The target was a DUF433 domain-containing protein from Cyanobacteriota.

Target sequence: MNSKLVESLTDAIIALPKDDYDLFQNTLVSKTIQKTPGVCGGYACIRDTRIPVWTIVSLIQQGANDQELLIDFEGLTGLDLLICRKYYQTHLEEIDTLILSHAQEKDWDV

Starting nanobody, numbered sequentially along the chain: EVQLVESGGGLVQPGRSLTLSCAASGFDFEPSVLGWYRQAPGKQRELVAAILRLTTGYADSVKGRFTISRDNAKNSIYLQMNSLRPEDTALYYCARILITLTSMEVVWGQGTQVTVSS

Predicted starting complex, target first:
Amino acid sequence: MNSKLVESLTDAIIALPKDDYDLFQNTLVSKTIQKTPGVCGGYACIRDTRIPVWTIVSLIQQGANDQELLIDFEGLTGLDLLICRKYYQTHLEEIDTLILSHAQEKDWDV
Amino acid sequence: EVQLVESGGGLVQPGRSLTLSCAASGFDFEPSVLGWYRQAPGKQRELVAAILRLTTGYADSVKGRFTISRDNAKNSIYLQMNSLRPEDTALYYCARILITLTSMEVVWGQGTQVTVSS
């Protein structure tokens, strides 16, 4: 654990002017949400975890809270969940289309 | 408690139109995946149309003839069925669809009968 490094980074982020803070948030999203061939079918995925954004969003829409998600997905962090929510806010059609397409493809007979 | 109440079914002649309605309660309506299924006699229940926010999807057999829509103020979805055919005769269910990469659950309404006959 490097407390001096963490303190310095936190101070720098807090000190950002609004426009630079907005850029930081968008950059964090773009670096964290990856679309890699062969991973999650090429769809938006959280870092290298193979957990698709659309699944997390679907669970949130079903009422899952962050604690439940962190227990169910051992490799995720609270920051990952925040980034998923931010990504969804700016990619509604992309993620909604993925959710609906998977609903249409699954066998619903029980 | 989740409740989905369908209405608007009936007997109609081929080529005519009908609008189904579904009133939803007991869950957060706006972010939910909602849809219409149908089950014809002796057949499996099938997804006809689904909607999430503004995004819609349709079964190939109804594409271009049926339109799903929603009214968030009334917590309701609708199915506009045009150019009806005898093959569209079925019990139509409103549904809430809960889906992830590894699971799917569907919560059903009680259904409304649509019969297309001369």

All structures and binding outcomes described here were computed predictions, and none was measured.

## Mutant 1: T56W, L101V, V106I

In the starting binder, Leu101 of CDR3 lay against target Pro52, Trp54 and Thr55 and made a backbone hydrogen bond to Lys106. Binder Thr56 grazed target Leu100, and binder Val106 had no stable contact. The mutant ranked far worse than the start and could not be placed reliably on the target. Valine may have been too short to replace the leucine.

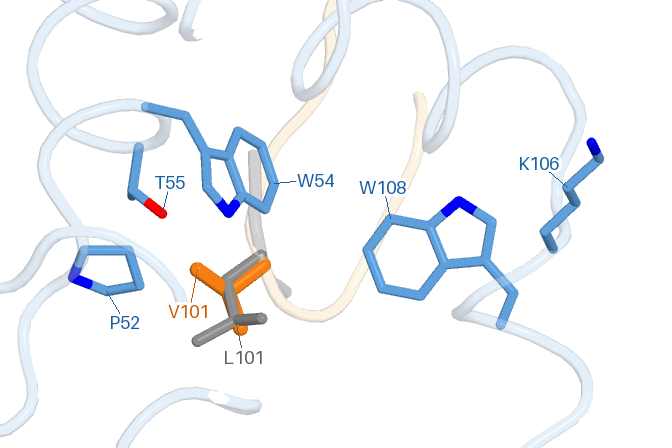
L101V near target Pro52, Trp54, Thr55 and Lys106, with the old side chain gray, the new one orange and target residues blue. Throughout, dashed lines are the polar contacts of just the one model drawn; some don't hold up in repeat predictions, and the text doesn't count them.

## Mutant 2: L52Y, I99T

Binder Leu52 in CDR2 rested on target Asp96, Ile99 and Leu100. The binder's own Ile99, in CDR3, met target His102, Ala103 and Lys106, with backbone hydrogen bonds to Ser58 and Gln62. A large predicted loss followed. No dependable complex emerged, perhaps because these sites tolerated added bulk or polarity poorly.

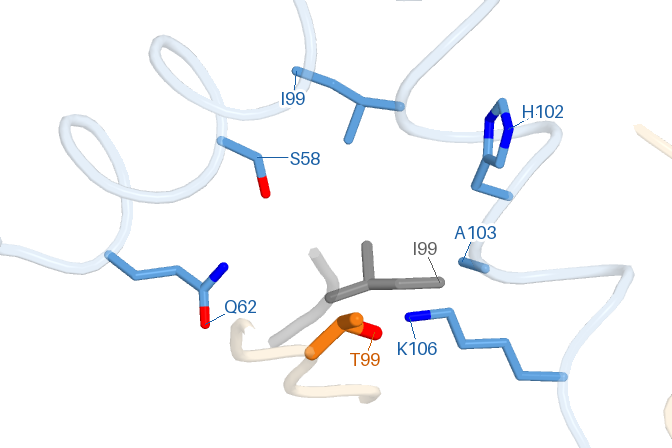
I99T among target Ser58, Gln62, His102 and Ala103.

## Mutant 3: G57Y, L98T

Binder Gly57 in CDR2 lay at the edge of target Leu100 and Gln104, while Leu98 in CDR3 contacted target Gln62. This mutant was predicted to bind worse. Its placement was uncertain, so no particular contact explained the loss.

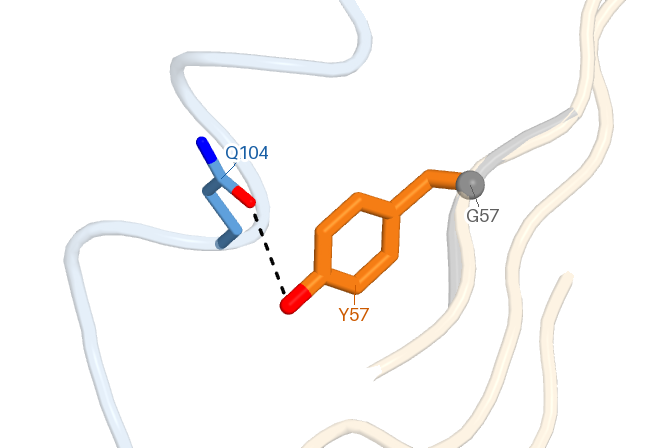
G57Y beside target Gln104.

## Mutant 4: L52T, T55N

Binder Leu52 and Thr55 shared a helical surface of the target, both touching its Asp96 and Leu100. The modelled interface deteriorated sharply, leaving no well-defined binding geometry. Both replacements were more polar and may have covered target Leu100 less well.

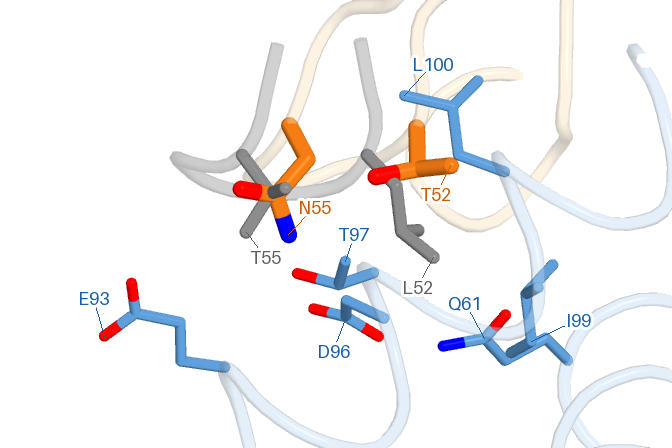
T55N and L52T facing target Asp96, Thr97, Ile99 and Leu100.

## Mutant 5: I51Y, R96L, L101F

Binder Ile51 only brushed target Leu100, as Arg96 did target Gln61 and Gln62, whereas binder Leu101 covered the patch around target Trp54. The combination ranked far worse, and its orientation was unresolved. Either new aromatic ring might have been difficult to accommodate.

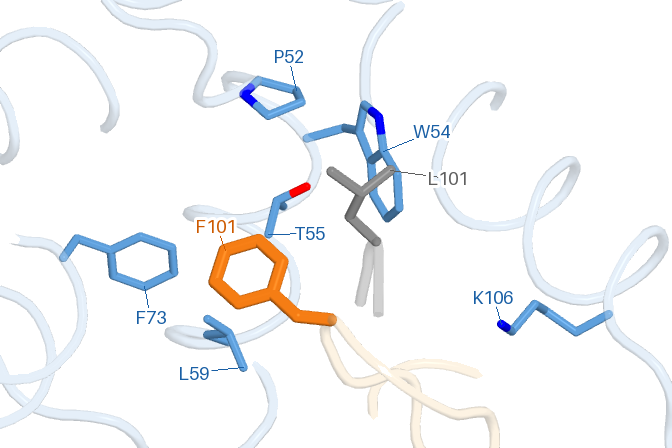
L101F near target Pro52, Trp54, Thr55 and Leu59.

## Mutant 6: G57V, I99V

Binder Gly57 offered no side chain to target Leu100 and Gln104, and binder Ile99 lay against target His102, Ala103 and Lys106. The pair was predicted to boost binding and became the working design.

Val57 now packed against target Leu100 and Gln104, and binder Tyr58 gained a backbone hydrogen bond to that glutamine. Val99 kept its packing and its backbone bond to target Ser58, though not to Gln62, and framework Leu47 lost target Trp108. Filling the space beside the former glycine was a plausible source of the gain, but neither mutation was tested alone.

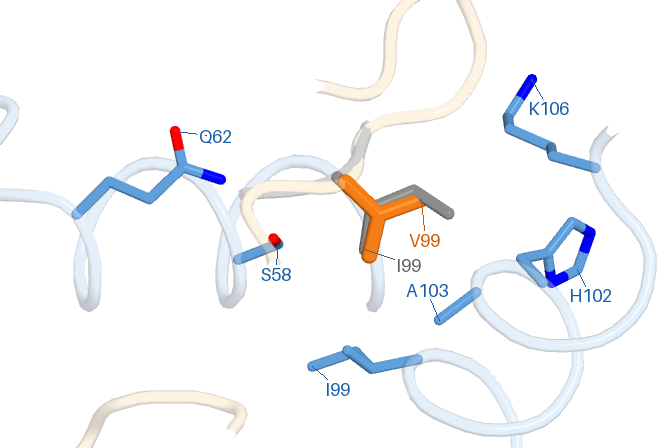
I99V with target Ser58, Gln62, His102, Ala103 and Lys106.

## Mutant 7: L52R, R53S

In the working design, Leu52 contacted target Asp96, Ile99 and Leu100, and Arg53 leaned on target Leu92. Predicted binding fell steeply, and no reliable arrangement of the chains was found. A charge at binder position 52 may have suited the nonpolar surface poorly, despite the nearby aspartate.

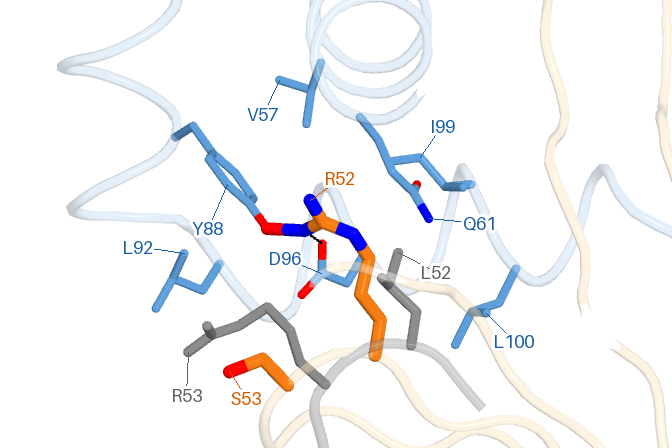
L52R and R53S near target Tyr88, Leu92, Asp96 and Leu100.

## Mutant 8: A50L, L52V

Binder Ala50 in CDR2 scarcely reached target Leu100, while Leu52 spanned target Asp96, Ile99 and Leu100. The mutant ranked worse. Leu50 added packing against target Leu100, Ala103 and Gln104, but Val52 fell short of target Ile99, and binder Tyr58 lost its backbone bond. These losses apparently outweighed the added surface.

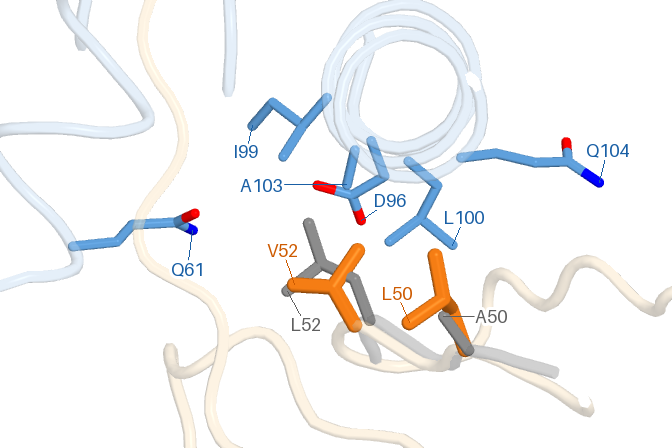
L52V and A50L along target Asp96, Ile99, Leu100 and Gln104.

## Mutant 9: P31N, R53K

Pro31 in the binder's CDR1 touched target Gln61, and binder Arg53 touched target Leu92. The result was a predicted loss. Asn31 stayed against Gln61, while Lys53 exchanged the Leu92 contact for a hydrogen bond to target Tyr88, which may have been worth less than the packing it replaced.

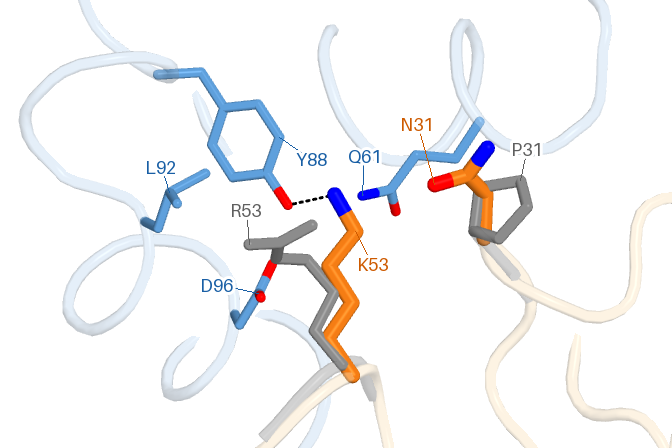
R53K and P31N with target Gln61, Tyr88 and Leu92.

## Mutant 10: I51Y, V57T

Binder Ile51 was marginal to target Leu100, whereas Val57 sat against both that residue and target Gln104. The mutant was predicted to bind far worse and had no trustworthy placement. Threonine resembles valine in shape, but its hydroxyl may have been unfavorable beside a leucine. I51Y, also present in mutant 5, could equally have been responsible.

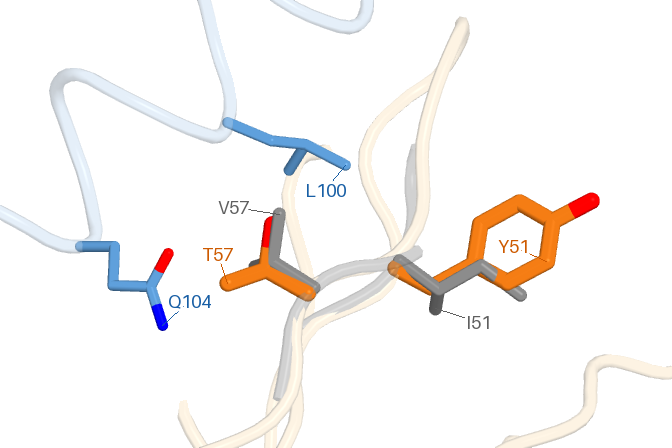
V57T and I51Y, laid onto the earlier design's pose, beside target Leu100 and Gln104.

## Mutant 11: P31V, M104K

Binder Pro31 contacted target Gln61, and Met104 in CDR3 lay along target Ala103 and Lys106. The modelled interface improved, and both mutations were carried forward. Val31 retained the Gln61 contact, while Lys104 hydrogen-bonded to the backbone of target Ala103. Carbonyls near the end of a helix are often free to accept such bonds, which may have favored lysine, although Val31 could also have contributed.

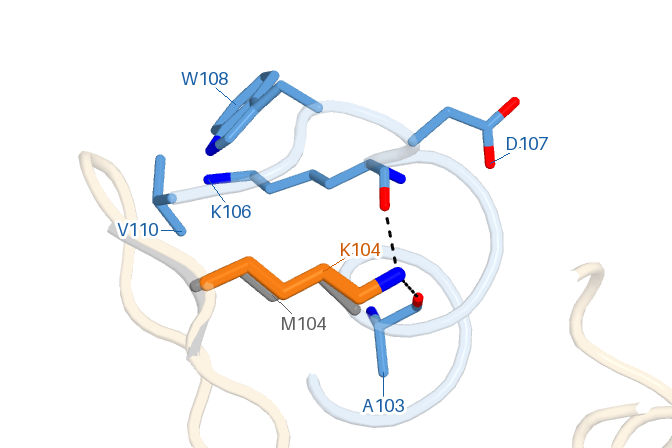
M104K near target Ala103, Lys106, Asp107 and Trp108.

## Mutant 12: L98W, K104R

Binder Leu98 rested on target Gln62, and Lys104 bonded to the backbone of target Ala103. Replacing them brought a large predicted loss. Trp98 still met Gln62, and Arg104 lay against target Ala103 and formed a salt bridge with Glu105, but the backbone bond was gone. The new charge pair seemingly could not offset that loss, the bulk of tryptophan, or both.

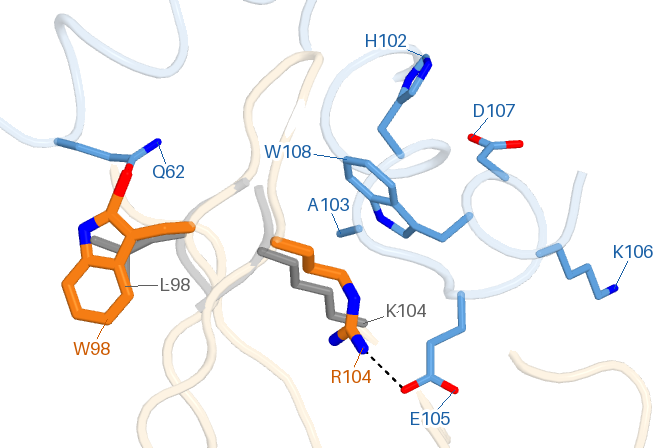
K104R and L98W with target Gln62, Ala103 and Glu105.

## Mutant 13: T55A, R96S, L98V

Binder Thr55 touched target Asp96 and Leu100, while binder Leu98 and, faintly, Arg96 touched target Gln62. The three smaller side chains were predicted to diminish binding.

Ala55 no longer reached Leu100, Ser96 had no lasting contact, and Val98 stayed on Gln62. Binder Val99 gained target Trp54 and Ile99, and binder Thr100 gained target Thr55. However, Val99 lost its backbone bond to Gln62, which the working design had regained. That loss and the reduced cover of Leu100 were possible causes.

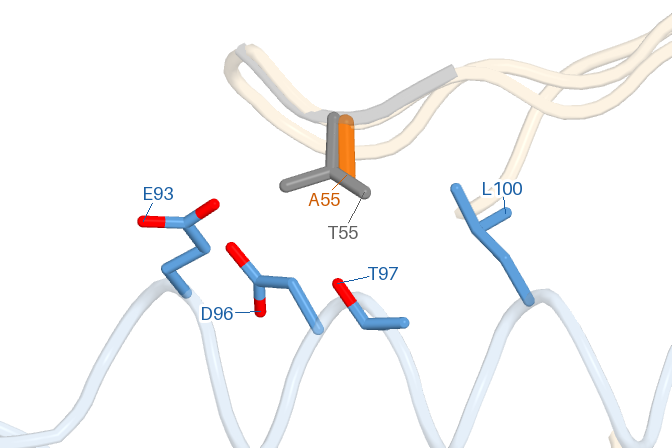
T55A facing target Glu93, Asp96, Thr97 and Leu100.

## Mutant 14: T56G, V57Y, S103K

Binder Val57 packed against target Leu100 and Gln104, while Thr56 and Ser103 only skimmed target Leu100 and Trp108, respectively. This mutant ranked worse than the working design.

Tyr57 hydrogen-bonded to Gln104 but left Leu100, as did binder Val33, and binder Tyr58 lost its backbone bond. Lys103 found no steady partner, although binder Lys104 added packing on target Ala103. Tyrosine may have been too large for position 57, consistent with mutant 3.

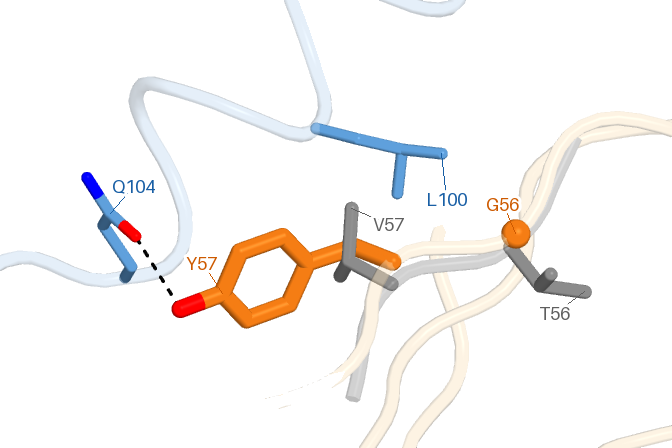
V57Y and T56G beside target Leu100 and Gln104.

## Mutant 15: T100R, L101M, T102F

In CDR3, Thr100 contacted target Leu59, Leu101 lay on target Pro52 and Trp54, and Thr102 grazed target Trp108. The mutations gave a predicted gain and entered the working design.

Met101 settled against target Pro52 and Thr55, whereas Arg100 and Phe102 made only glancing contacts. Binder Val99 gained packing on target Trp54 and Ile99, as did binder Lys104 on target Ala103. Flexible methionine may have fitted where valine and phenylalanine had not, but the gain could also have reflected better seating of the whole loop.

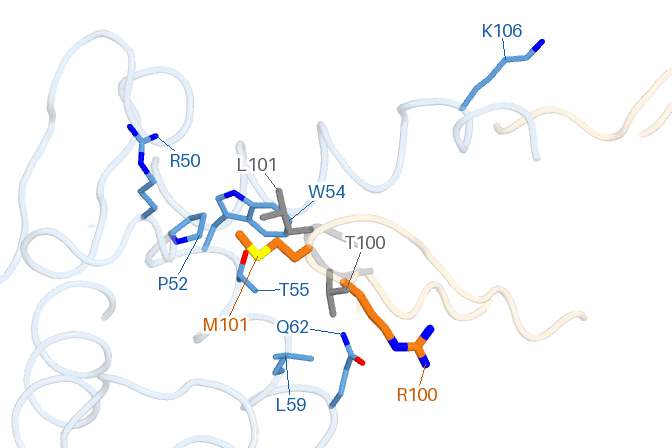
L101M and T100R near target Pro52, Trp54, Thr55 and Leu59.

## Mutant 16: T55Y, V99S

Binder Thr55 met target Asp96, Thr97 and Leu100, and binder Val99 nestled among target Trp54, Ile99, His102 and Ala103. With these mutations the modelled interface deteriorated. Ser99 preserved the backbone bonds to target Ser58 and Gln62 but none of the packing. Tyr55 reached target Glu93 instead of Leu100, which binder Val33 also lost. Reduced nonpolar contact was the likely cost.

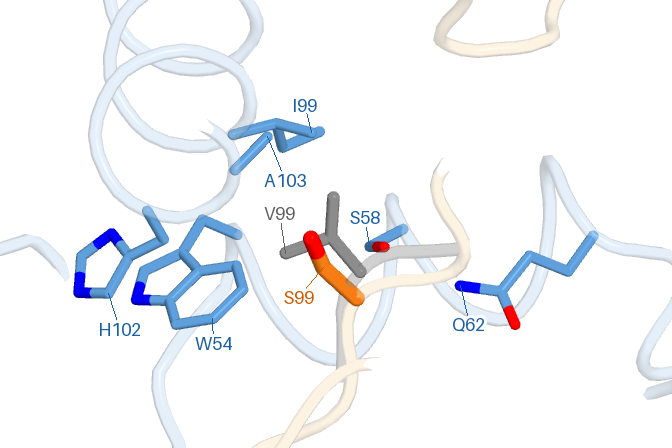
V99S among target Trp54, Ser58, Gln62, Ile99 and His102.

## Mutant 17: L52K, L98I

Binder Leu52 covered target Asp96, Ile99 and Leu100, and Leu98 adjoined target Gln62. The mutant ranked far worse. Both new residues kept those contacts, and Lys52 added hydrogen bonds to target Gln61 and Tyr88 and a salt bridge to Asp96. The contacts therefore did not explain the result, though the cost of removing water from a charged group may have played a part.

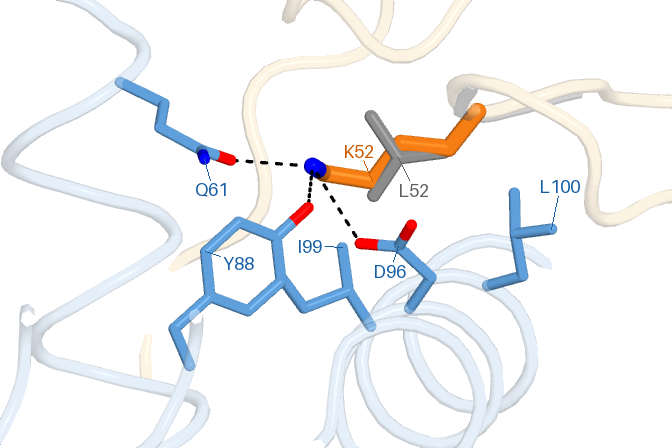
L52K with target Gln61, Tyr88, Asp96, Ile99 and Leu100.

## Mutant 18: V33M, Y58L

Val33 in CDR1 touched target Leu100, and Tyr58 in CDR2 bonded through its backbone to target Gln104. The pair was predicted to diminish binding greatly. Met33 extended to target Ile99 and Ala103, and binder Leu47 also reached Ala103, but Leu58 had no stable contact. Binder Thr55 lost target Thr97, and binder Val99 lost target Ile99, suggesting that the longer methionine displaced its neighbors.

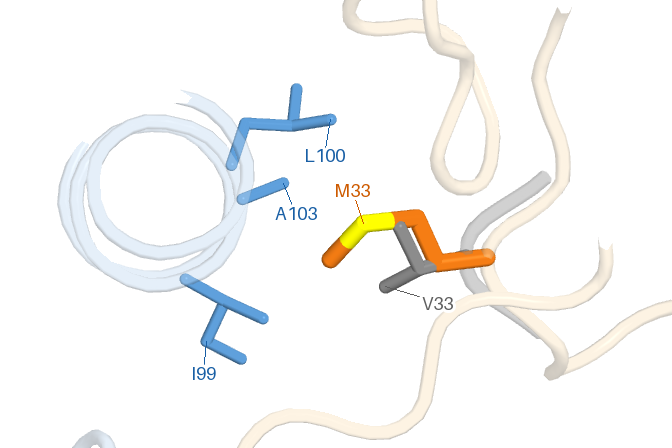
V33M beside target Ile99, Leu100 and Ala103.

## Mutant 19: T55D, R100I, K104N

Binder Thr55 lay against target Asp96, Thr97 and Leu100, Arg100 brushed target Trp54 and Gln62, and Lys104 bonded to the backbone of target Ala103 and Glu105. The predicted loss was large.

Asp55 hydrogen-bonded to target Thr97 but left Asp96, Ile100 remained peripheral, and Asn104 bonded to the backbone of target His102 and Ala103. Binder Val33 and Val99 lost target Leu100 and Trp54, respectively. Repulsion between the aspartates, or the shorter reach of asparagine, may have contributed.

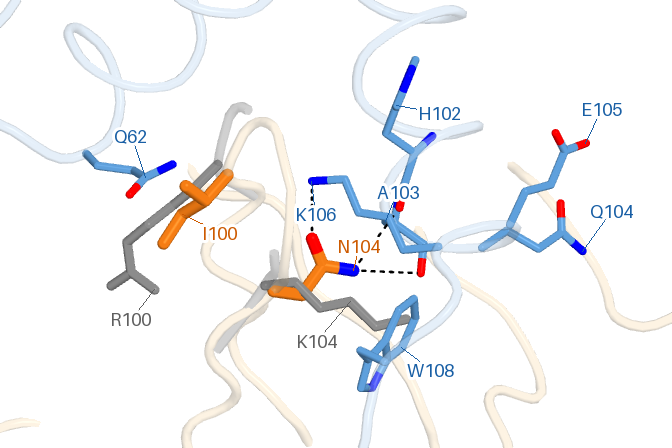
K104N and R100I near target Gln62, His102, Ala103 and Glu105.

## The final design and what the predictions favored

Mutant 15 was the best design overall and ranked far better than the start, with a confidently modelled interface. It carried P31V, G57V, I99V, T100R, L101M, T102F and M104K.

Final sequence: EVQLVESGGGLVQPGRSLTLSCAASGFDFEVSVLGWYRQAPGKQRELVAAILRLTTVYADSVKGRFTISRDNAKNSIYLQMNSLRPEDTALYYCARILVRMFSKEVVWGQGTQVTVSS

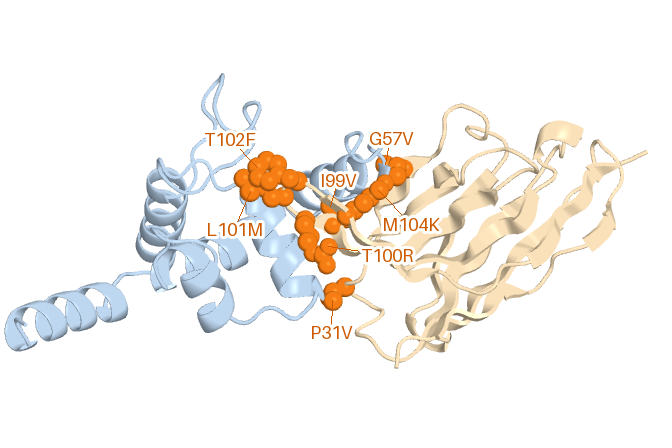
The whole final complex, with the target pale blue, the binder pale orange and side chains that differ from the start as orange spheres.

Because every mutant combined mutations, the preferences at individual positions remained inferences. The predictions favored compact, uncharged side chains around target Leu100, supplied by binder Val33, Leu52, Thr55 and Val57. Every mutant that replaced Leu52 ranked worse. Nearby, target Gln104 was held by binder Leu47, Val57 and the backbone of Tyr58, while binder Arg53 and Val31 lay against target Leu92 and Gln61, respectively.

In CDR3, the predictions favored a small hydrophobic residue at position 99, where valine packed among target Trp54, Ile99, His102 and Ala103 and bonded through its backbone to Ser58 and Gln62. It was flanked by nonpolar binder side chains: Ile97 on target Ala103, Leu98 on target Gln62 and flexible Met101 on target Pro52 and Thr55. At binder position 104, the favored residue was lysine, which reached the backbone of target Ala103 and Glu105.

The predictions disfavored mutants with aromatic residues at binder positions 51, 52, 55, 57, 98 or 101, charges at 52 or 55, or small polar residues at 52, 57 or 99. Added hydrogen bonds and salt bridges often accompanied predicted losses, so the favored pattern was close nonpolar packing that left the backbone hydrogen bonds in place.